# Substitutions in a nanobody against a fungal BED-type domain protein

The target is a BED-type domain-containing protein from the fungus Rhizophagus irregularis, and the sequence used may be just one domain of it.

Target sequence: MTSNFDSEKNKNRGGRPLSSIWKDITRRSHVGSGKYQATCKYCNFFWSRGDVSKLEEHLANHCSEAPASVVRRYLSKVLE

Starting nanobody (VHH): EVQLLESGGGLVQPGGSLRLSCAASGRPLSDYNAAWFRQAPGKERELVSEILDGGVTFYADSVKGRFTISRDNSKNTLYLQMNSLKPEDTAVYYCNAFRVRGGRLLDYWGQGTLVTVSS

Backbone model:
């Protein structure tokens, strides 16, 4: 079967948003228009209609429980 | 606080079926929304299905039409009926009870039950 599709910075050809946000945020039900119910894995904040930019902003600027490395990663994304 | 214990995992051939159970104790499961998550090796834990306290259900696209979530409040138990199983369904399956309080998720997890789909 396939070798690892995700070795090092793999590309998915099929559809392909490669958002790393879901390593730090639990994605729950899809609620339409690309938004999800979601929960921060660090502080348990809950969004009934989370979008990726709000989730990134939370990790960058508002989460008191996220590790410093996580905060720095999302600060650079938010400021770009 | 509610305690959750999954059972029903095992080895099954592709195309087969399993029924997972999650027995709740300590508090009524009807006080919570409930969900099944799964985690395959090397992947993030992902939502499989939810049943909300009003009975509304959700299924991930990858399982829709094959899996059915249900609960029996008289037995304080959540179920996942898994049909037409595929190797991609191989994972540890976790029971989750949750509610939102003060803008934050309060949730409880079982220890998981392994499902292996292999010929």
């Amino acid at each position: 079967m396939t070798s690892n599709f995700d070795s090092e910075k793999n590309k998915n050809r099929g559809g392909r948003p490669l958002s790393s946000i879901w390593k730090d945020i639990t994605r729950r039900s899809h609620v339409g228009s690309g938004k999800y119910q979601a929960t921060c894995k660090y502080c348990n904040f809950f969004w009934s209609r989370g979008d990726v930019s709000k989730l990134e902003e939370h990790l960058a600027n508002h989460c008191s429980e996220a590790p410093a490395s996580v905060v720095r990663r999302y600060l650079s994304k938010v400021l770009e | 606080e509610v305690q959750l214990l999954e059972s029903g995992g095992g080895l099954v051939q592709p195309g087969g079926s399993l029924r997972l159970s999650c027995a709740a104790s300590g508090r009524p499961l009807s006080d919570y929304n409930a969900a099944w998550f799964r985690q395959a090796p090397g992947k993030e834990r992902e939502l499989v299905s939810e049943i909300l306290d009003g009975g509304v259900t959700f299924y991930a696209d990858s399982v829709k039409g094959r899996f059915t979530i249900s609960r029996d409040n008289s037995k304080n138990t959540l179920y996942l009926q898994m049909n037409s199983l595929k190797p991609e369904d191989t994972a540890v399956y976790y029971c989750n009870a949750f509610r939102v309080r003060g803008g934050r998720l309060l949730d409880y997890w079982g220890q998981g039950t392994l499902v292996t789909v292999s010929s």

The target's site comprises strand residues T26 to S29, T39 and N44 to F46, loop residues K41 and C43, and helix residues W22 and K23.

All structures and binding outcomes here are predictions, with no measurements behind them. Numbering is sequential along each chain rather than by an antibody scheme. Each mutant is made from, and compared with, the working design, meaning the best design so far.

## N96->R

Binder N96 lies in CDR3, and its contacts are unknown because the starting design cannot be placed reliably on the target. What does a long, positive arginine do here?

Result: The mutant is inferior by the score and is dropped. It has no reliable placement either, so contacts cannot explain the loss.

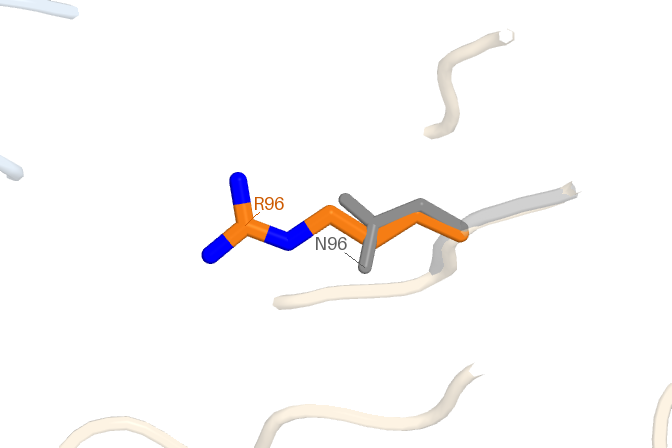
N96->R, with the old side chain gray and the new one orange; target residues, blue in close-ups, are too distant to appear here. These views use one predicted model apiece and draw its polar contacts as dashes; some don't hold up in repeat predictions, and the text doesn't count them.

## F58->H

Binder F58, in CDR2, likewise has no known contacts. How does a smaller, more polar ring fare?

Result: The predicted effect is positive, and H58 enters the working design. The nanobody now takes a credible position, with H58 just grazing target S29. Histidine may suit that polar neighbor better, though so light a contact hardly explains the gain.

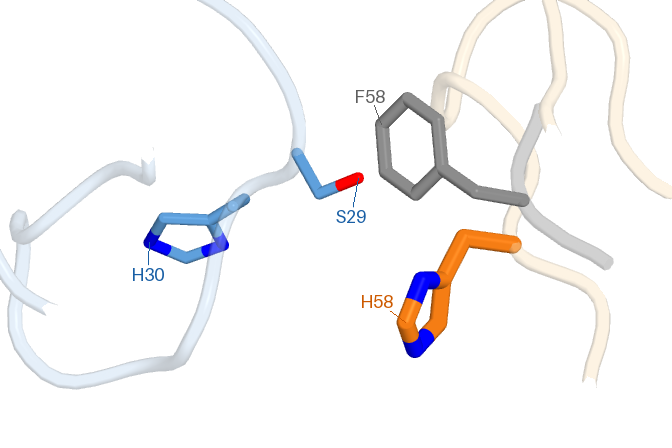
F58->H beside target S29 and H30.

## G103->V and L105->I

In CDR3, binder G103 and L105 form main-chain hydrogen bonds with the backbones of target F46 and N44, respectively. L105 also rests against target T39 and F46. What happens when both become beta-branched?

Result: The score is essentially unchanged, and neither substitution is kept. The backbone bonds persist, V103 meets target F45, I105 adds packing against target R28 and N44, and binder D107 gains a salt bridge to target R28. Added contacts alone evidently need not improve a design.

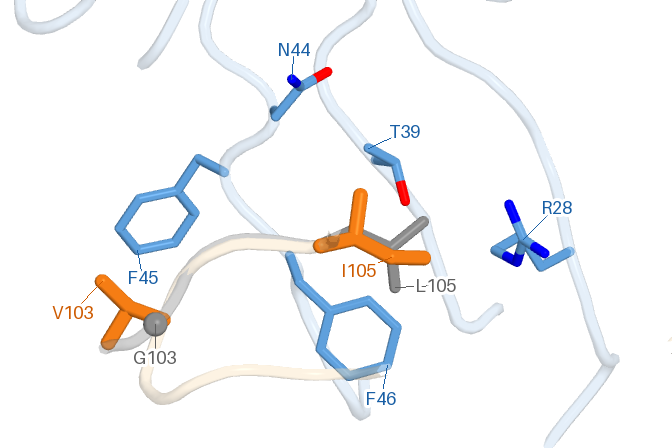
G103->V and L105->I with target R28, T39, N44, F45 and F46.

## G103->Q

Binder G103 holds target F46 through its backbone alone. Does giving it a glutamine side chain matter?

Result: The substitution is computed to be favorable and is carried forward. Q103 keeps the backbone bond and lies against target F45. It probably covers part of that ring while making the loop less flexible than glycine does.

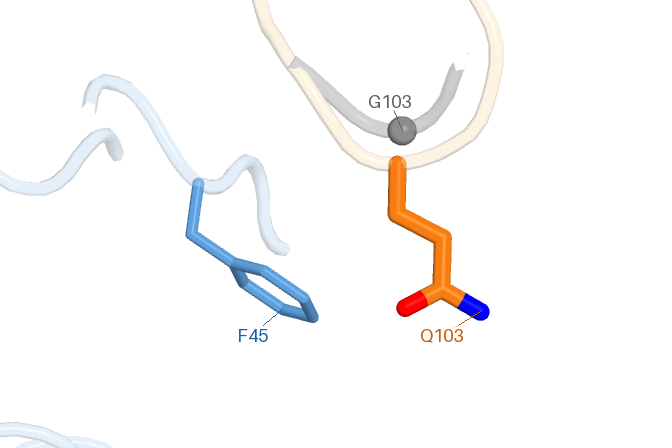
G103->Q next to target F45.

## F98->I

Binder F98, in CDR3, only brushes target R28. What follows from exchanging its ring for branched isoleucine?

Result: The predicted effect is strongly negative, so F98 stays. The mutant has no dependable binding position. The ring apparently does more than its light contact suggests, perhaps by supporting the shape of CDR3.

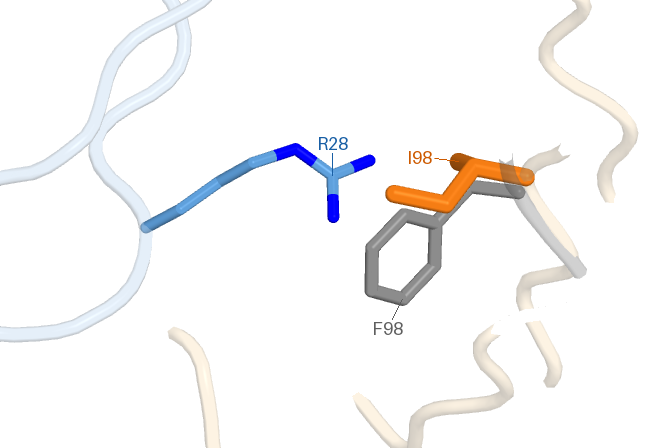
F98->I near target R28.

## V100->R

Binder V100, also in CDR3, leans on target F46. How does arginine compare?

Result: The predicted effect is neutral, and V100 remains. R100 lies against the same target ring, suggesting that arginine can supply packing comparable to valine's while its charge adds little.

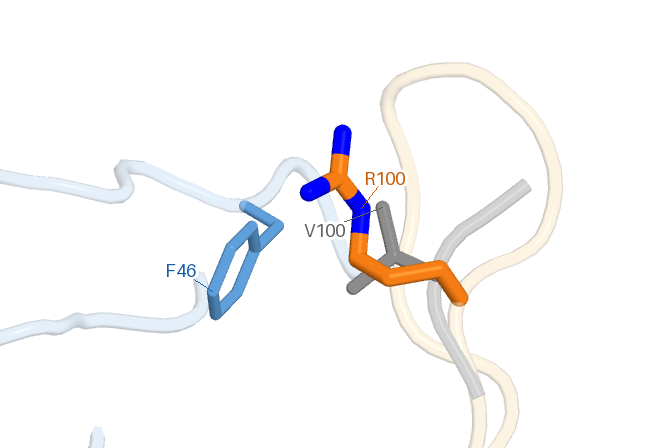
V100->R beside target F46.

## F98->L

Binder F98 still makes glancing contact with target R28. What about leucine, which branches farther from the backbone than isoleucine?

Result: This mutant is far inferior by the score and is discarded. No convincing complex emerges. Since both aliphatic replacements fail, the position probably needs the size or flatness of the ring as well as its hydrophobicity.

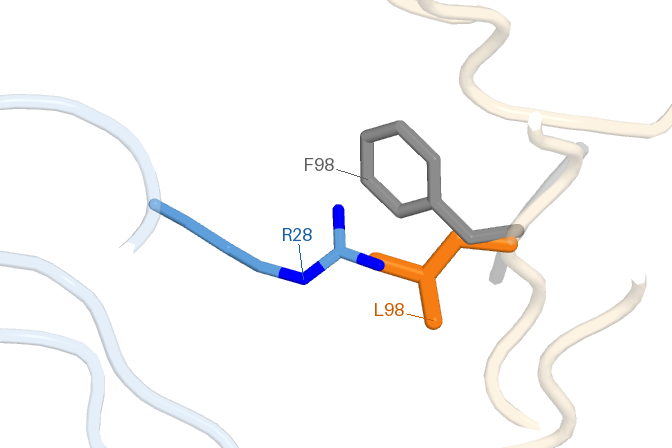
F98->L near target R28.

## L105->F and D107->Y

Binder L105 sits against target T39 and F46 and bonds to the backbone of target N44. Nearby in CDR3, binder D107 now forms a salt bridge with target R28. How do aromatic rings fare at both positions?

Result: The pair is computed to be highly unfavorable and is not adopted. The nanobody's placement becomes uncertain. Tyrosine cannot form the salt bridge, and phenylalanine may crowd the target's strands, but these effects cannot be separated.

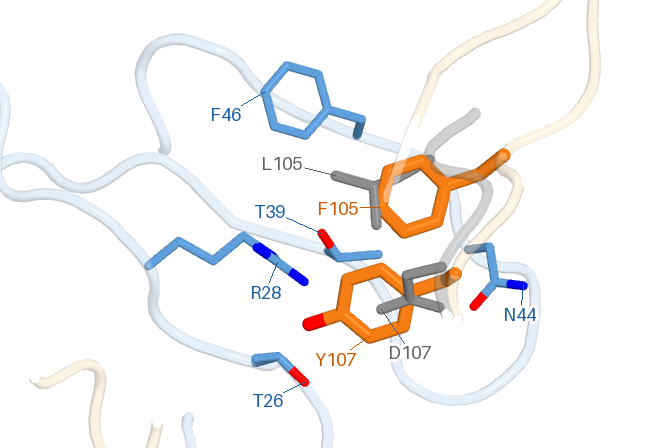
L105->F and D107->Y with target T26, R28, T39, N44 and F46.

## D107->E

Binder D107 pairs its negative charge with target R28. What does lengthening this acid by a methylene group do?

Result: The mutant is superior by the score, and E107 joins the working design. The salt bridge remains. The longer side chain may reach the target arginine with less strain or at a better angle.

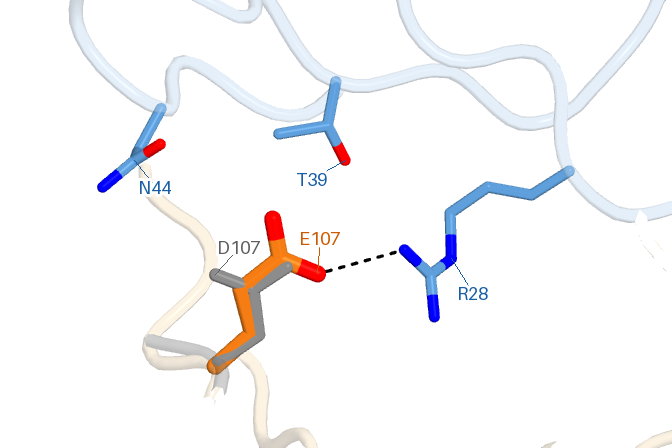
D107->E with target R28, T39 and N44.

## L105->Q and E107->Q

Binder L105 now touches target R28 as well as T39 and F46, while binder E107 holds the salt bridge. What if both become neutral, polar glutamine?

Result: A large negative effect is predicted, so L105 and E107 stay. The complex can no longer be modelled with confidence. The mutant gives up a hydrophobic side chain and a complementary charge together, and either loss could be responsible.

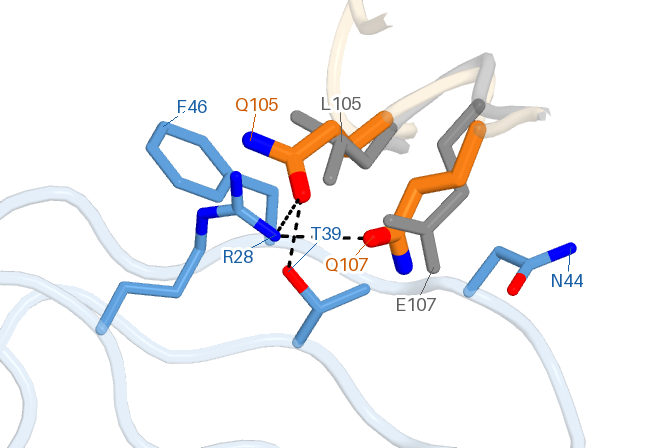
L105->Q and E107->Q with target R28, T39, N44 and F46.

## E50->S and R104->T

Binder E50, in CDR2, hydrogen-bonds to target S29. Binder R104, in CDR3, hydrogen-bonds to the backbone of target C43 and lies along target N44. How do short hydroxyl side chains compare?

Result: They are much inferior by the score, and neither is kept. S50 only skims target S29, and T104 still meets target N44 but loses the bond to target C43. Binder H58 settles against target S29, which apparently does not make up for the lost hydrogen bonds.

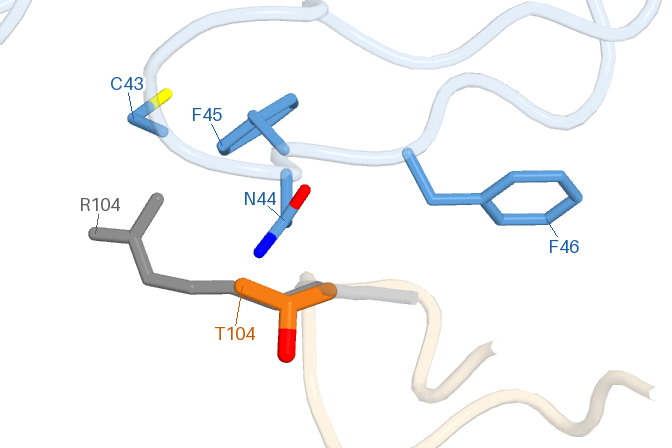
R104->T with target C43, N44, F45 and F46.

## N96->F and R104->D

In the working design, binder N96 hydrogen-bonds to target R28, and binder R104 engages target C43 and N44. What comes of a ring at 96 and a charge reversal at 104?

Result: The combination is computed to be very unfavorable and is set aside. It yields no trustworthy binding arrangement. Phenylalanine lacks the amide that bonds to target R28, and aspartate cannot donate arginine's hydrogen bond, so both may contribute.

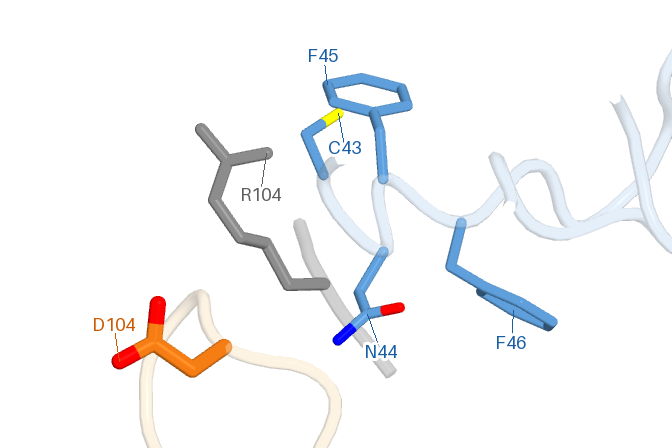
R104->D with target C43, N44, F45 and F46.

## Y32->F and R104->F

Binder Y32, in CDR1, has no consistent contact with the target, while binder R104 bonds to target C43 and touches target N44. What does phenylalanine at both positions do?

Result: The predicted effect is positive, and both substitutions are carried forward. F32 still makes no stable contact, whereas F104 spreads across target C43, N44 and F45. This broader packing plausibly outweighs the lost hydrogen bond, although a contribution from F32 cannot be excluded.

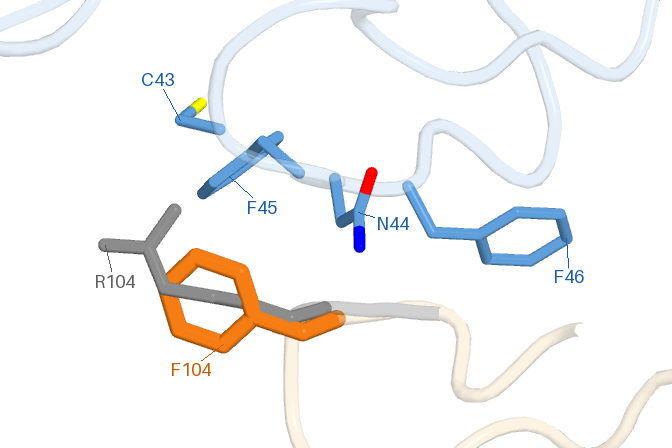
R104->F with target C43, N44, F45 and F46.

## F98->R

Binder F98 now rests against target R28. How does arginine, with its flat but charged tip, serve in place of the ring?

Result: It is computed to be strongly unfavorable, and F98 is retained. The model finds no reliable fit. Repulsion from target R28 is plausible, but uncharged isoleucine and leucine also fail, which points to loss of the ring as the shared cause.

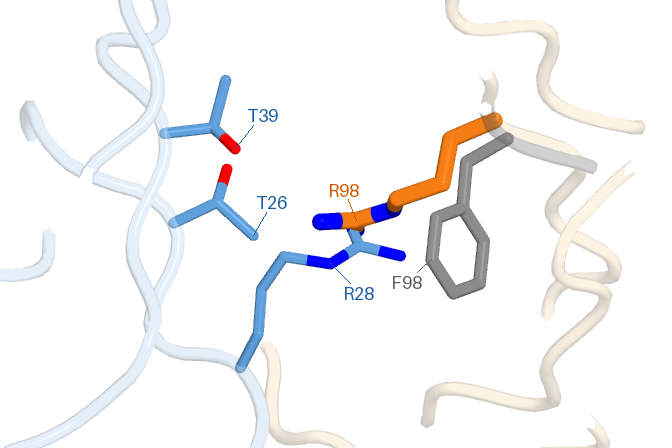
F98->R with target T26, R28 and T39.

## N96->Y

The small amide of binder N96 hydrogen-bonds to target R28. What happens with tyrosine, a larger side chain that can also form hydrogen bonds?

Result: By the score the mutant is greatly inferior, so N96 stays. Its position on the target is unresolved. Arginine, phenylalanine and tyrosine here all appear in inferior mutants, suggesting that there is little room.

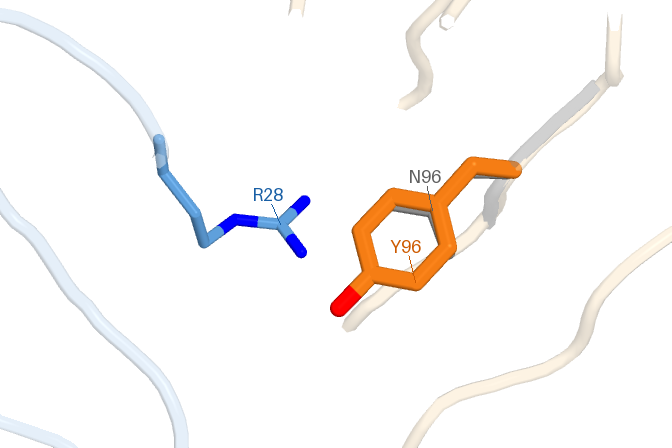
N96->Y near target R28.

## F104->L

Binder F104 covers target C43, N44 and F45. How does leucine, hydrophobic but not aromatic, compare?

Result: The predicted effect is sharply negative, and F104 remains. No well-defined complex is found. Both arginine and phenylalanine are accommodated here, so this patch may prefer a side chain with reach and a flat end.

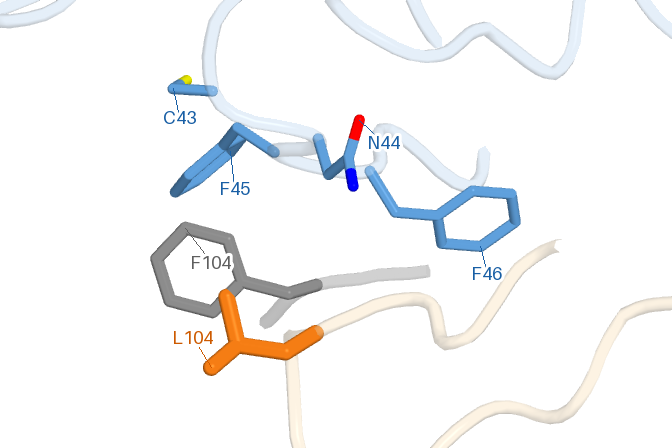
F104->L with target C43, N44, F45 and F46.

## L105->M

Binder L105 nestles among target R28, T39 and F46, with a backbone bond to target N44. What does unbranched methionine change?

Result: The substitution is computed to be unfavorable and is not kept. M105 has the same partners and backbone bond, so the contacts do not explain the loss. Its greater flexibility may make it costlier to hold in place.

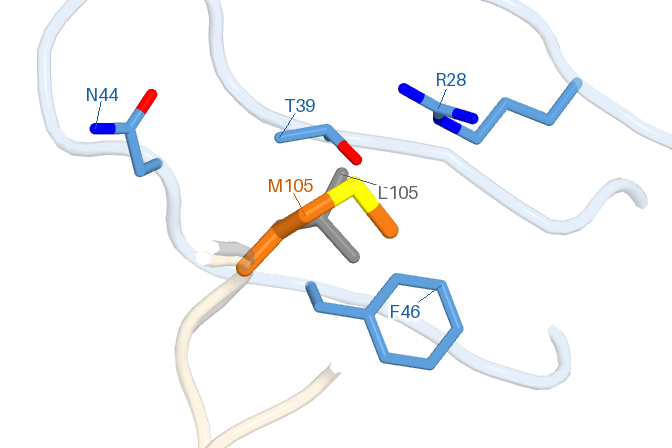
L105->M with target R28, T39, N44 and F46.

## N96->D and L105->N

Binder N96 hydrogen-bonds to target R28, and binder L105 fits against target R28, T39 and F46. What follows from an acid at 96 and a small amide at 105?

Result: The mutant is inferior by the score, leaving the working design unchanged. D96 forms a salt bridge with target R28. N105 hydrogen-bonds to target T39 and retains the contacts with target N44 and F46, but no longer touches target R28. The new polar interactions may not repay the lost packing and the cost of shedding water, though neither substitution is tested alone.

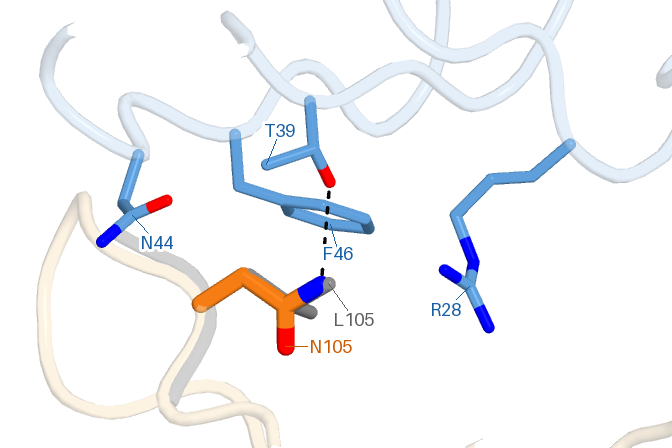
L105->N with target R28, T39, N44 and F46.

## L105->E

Binder L105 touches the positive target R28 along with target T39 and F46. How does negative glutamate fare among these neighbors?

Result: The predicted effect is heavily negative, and L105 stays. The nanobody loses its defined placement. Burying a charge against target T39 and F46 probably costs more than attraction to target R28 could return.

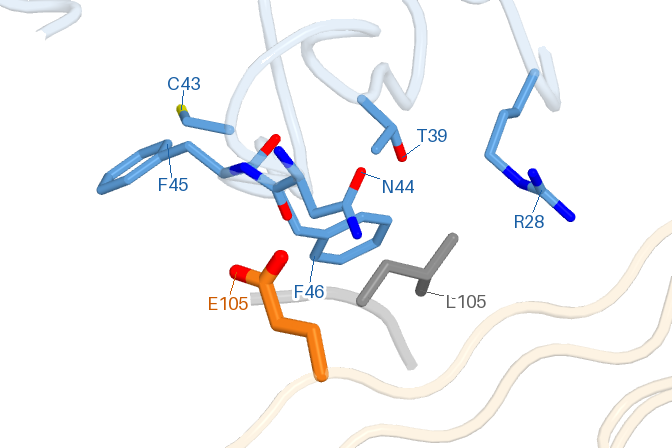
L105->E with target R28, T39, C43, N44, F45 and F46.

## The final design and what the target wants

The best design carries Y32->F, F58->H, G103->Q, R104->F and D107->E. It is far superior to the start by the score, and its interface is predicted with moderate confidence.

Final sequence: EVQLLESGGGLVQPGGSLRLSCAASGRPLSDFNAAWFRQAPGKERELVSEILDGGVTHYADSVKGRFTISRDNSKNTLYLQMNSLKPEDTAVYYCNAFRVRGQFLLEYWGQGTLVTVSS

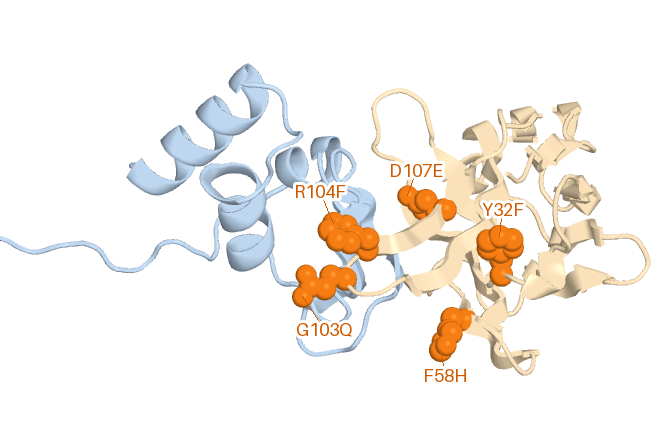
The final complex, with the target pale blue, the binder pale orange and side chains that differ from the start as orange spheres.

The predictions favor a CDR3 whose backbone, at binder positions 103 and 105, pairs with target F46 and N44. Along this stretch they prefer glutamine to glycine at 103, against target F45, phenylalanine at 104, over target C43 to F45, and leucine at 105, among target R28, T39 and F46. Binder position 100 covers target F46 about equally well with valine or arginine.

Around target R28, they favor a small hydrogen-bonding asparagine at binder position 96, an aromatic ring at 98 and an acid at 107, preferably glutamate. Near target S29, the favored design has binder E50 as a hydrogen-bond partner and histidine at 58.

The framework also contributes modelled contacts, though no mutant tests them. Binder F37 meets target T26 and R28, binder L47 meets target R28 and S29, and binder E44 lies against target W22 and K23 while forming a salt bridge with target K41.

The predictions argue against bulk at binder position 96, loss of the ring at 98, leucine at 104, and methionine or glutamate at 105. Less certainly, because the evidence comes from paired substitutions, they also disfavor short polar side chains at 50 and 104, an amide or a ring at 105, and removal of the charge at 107.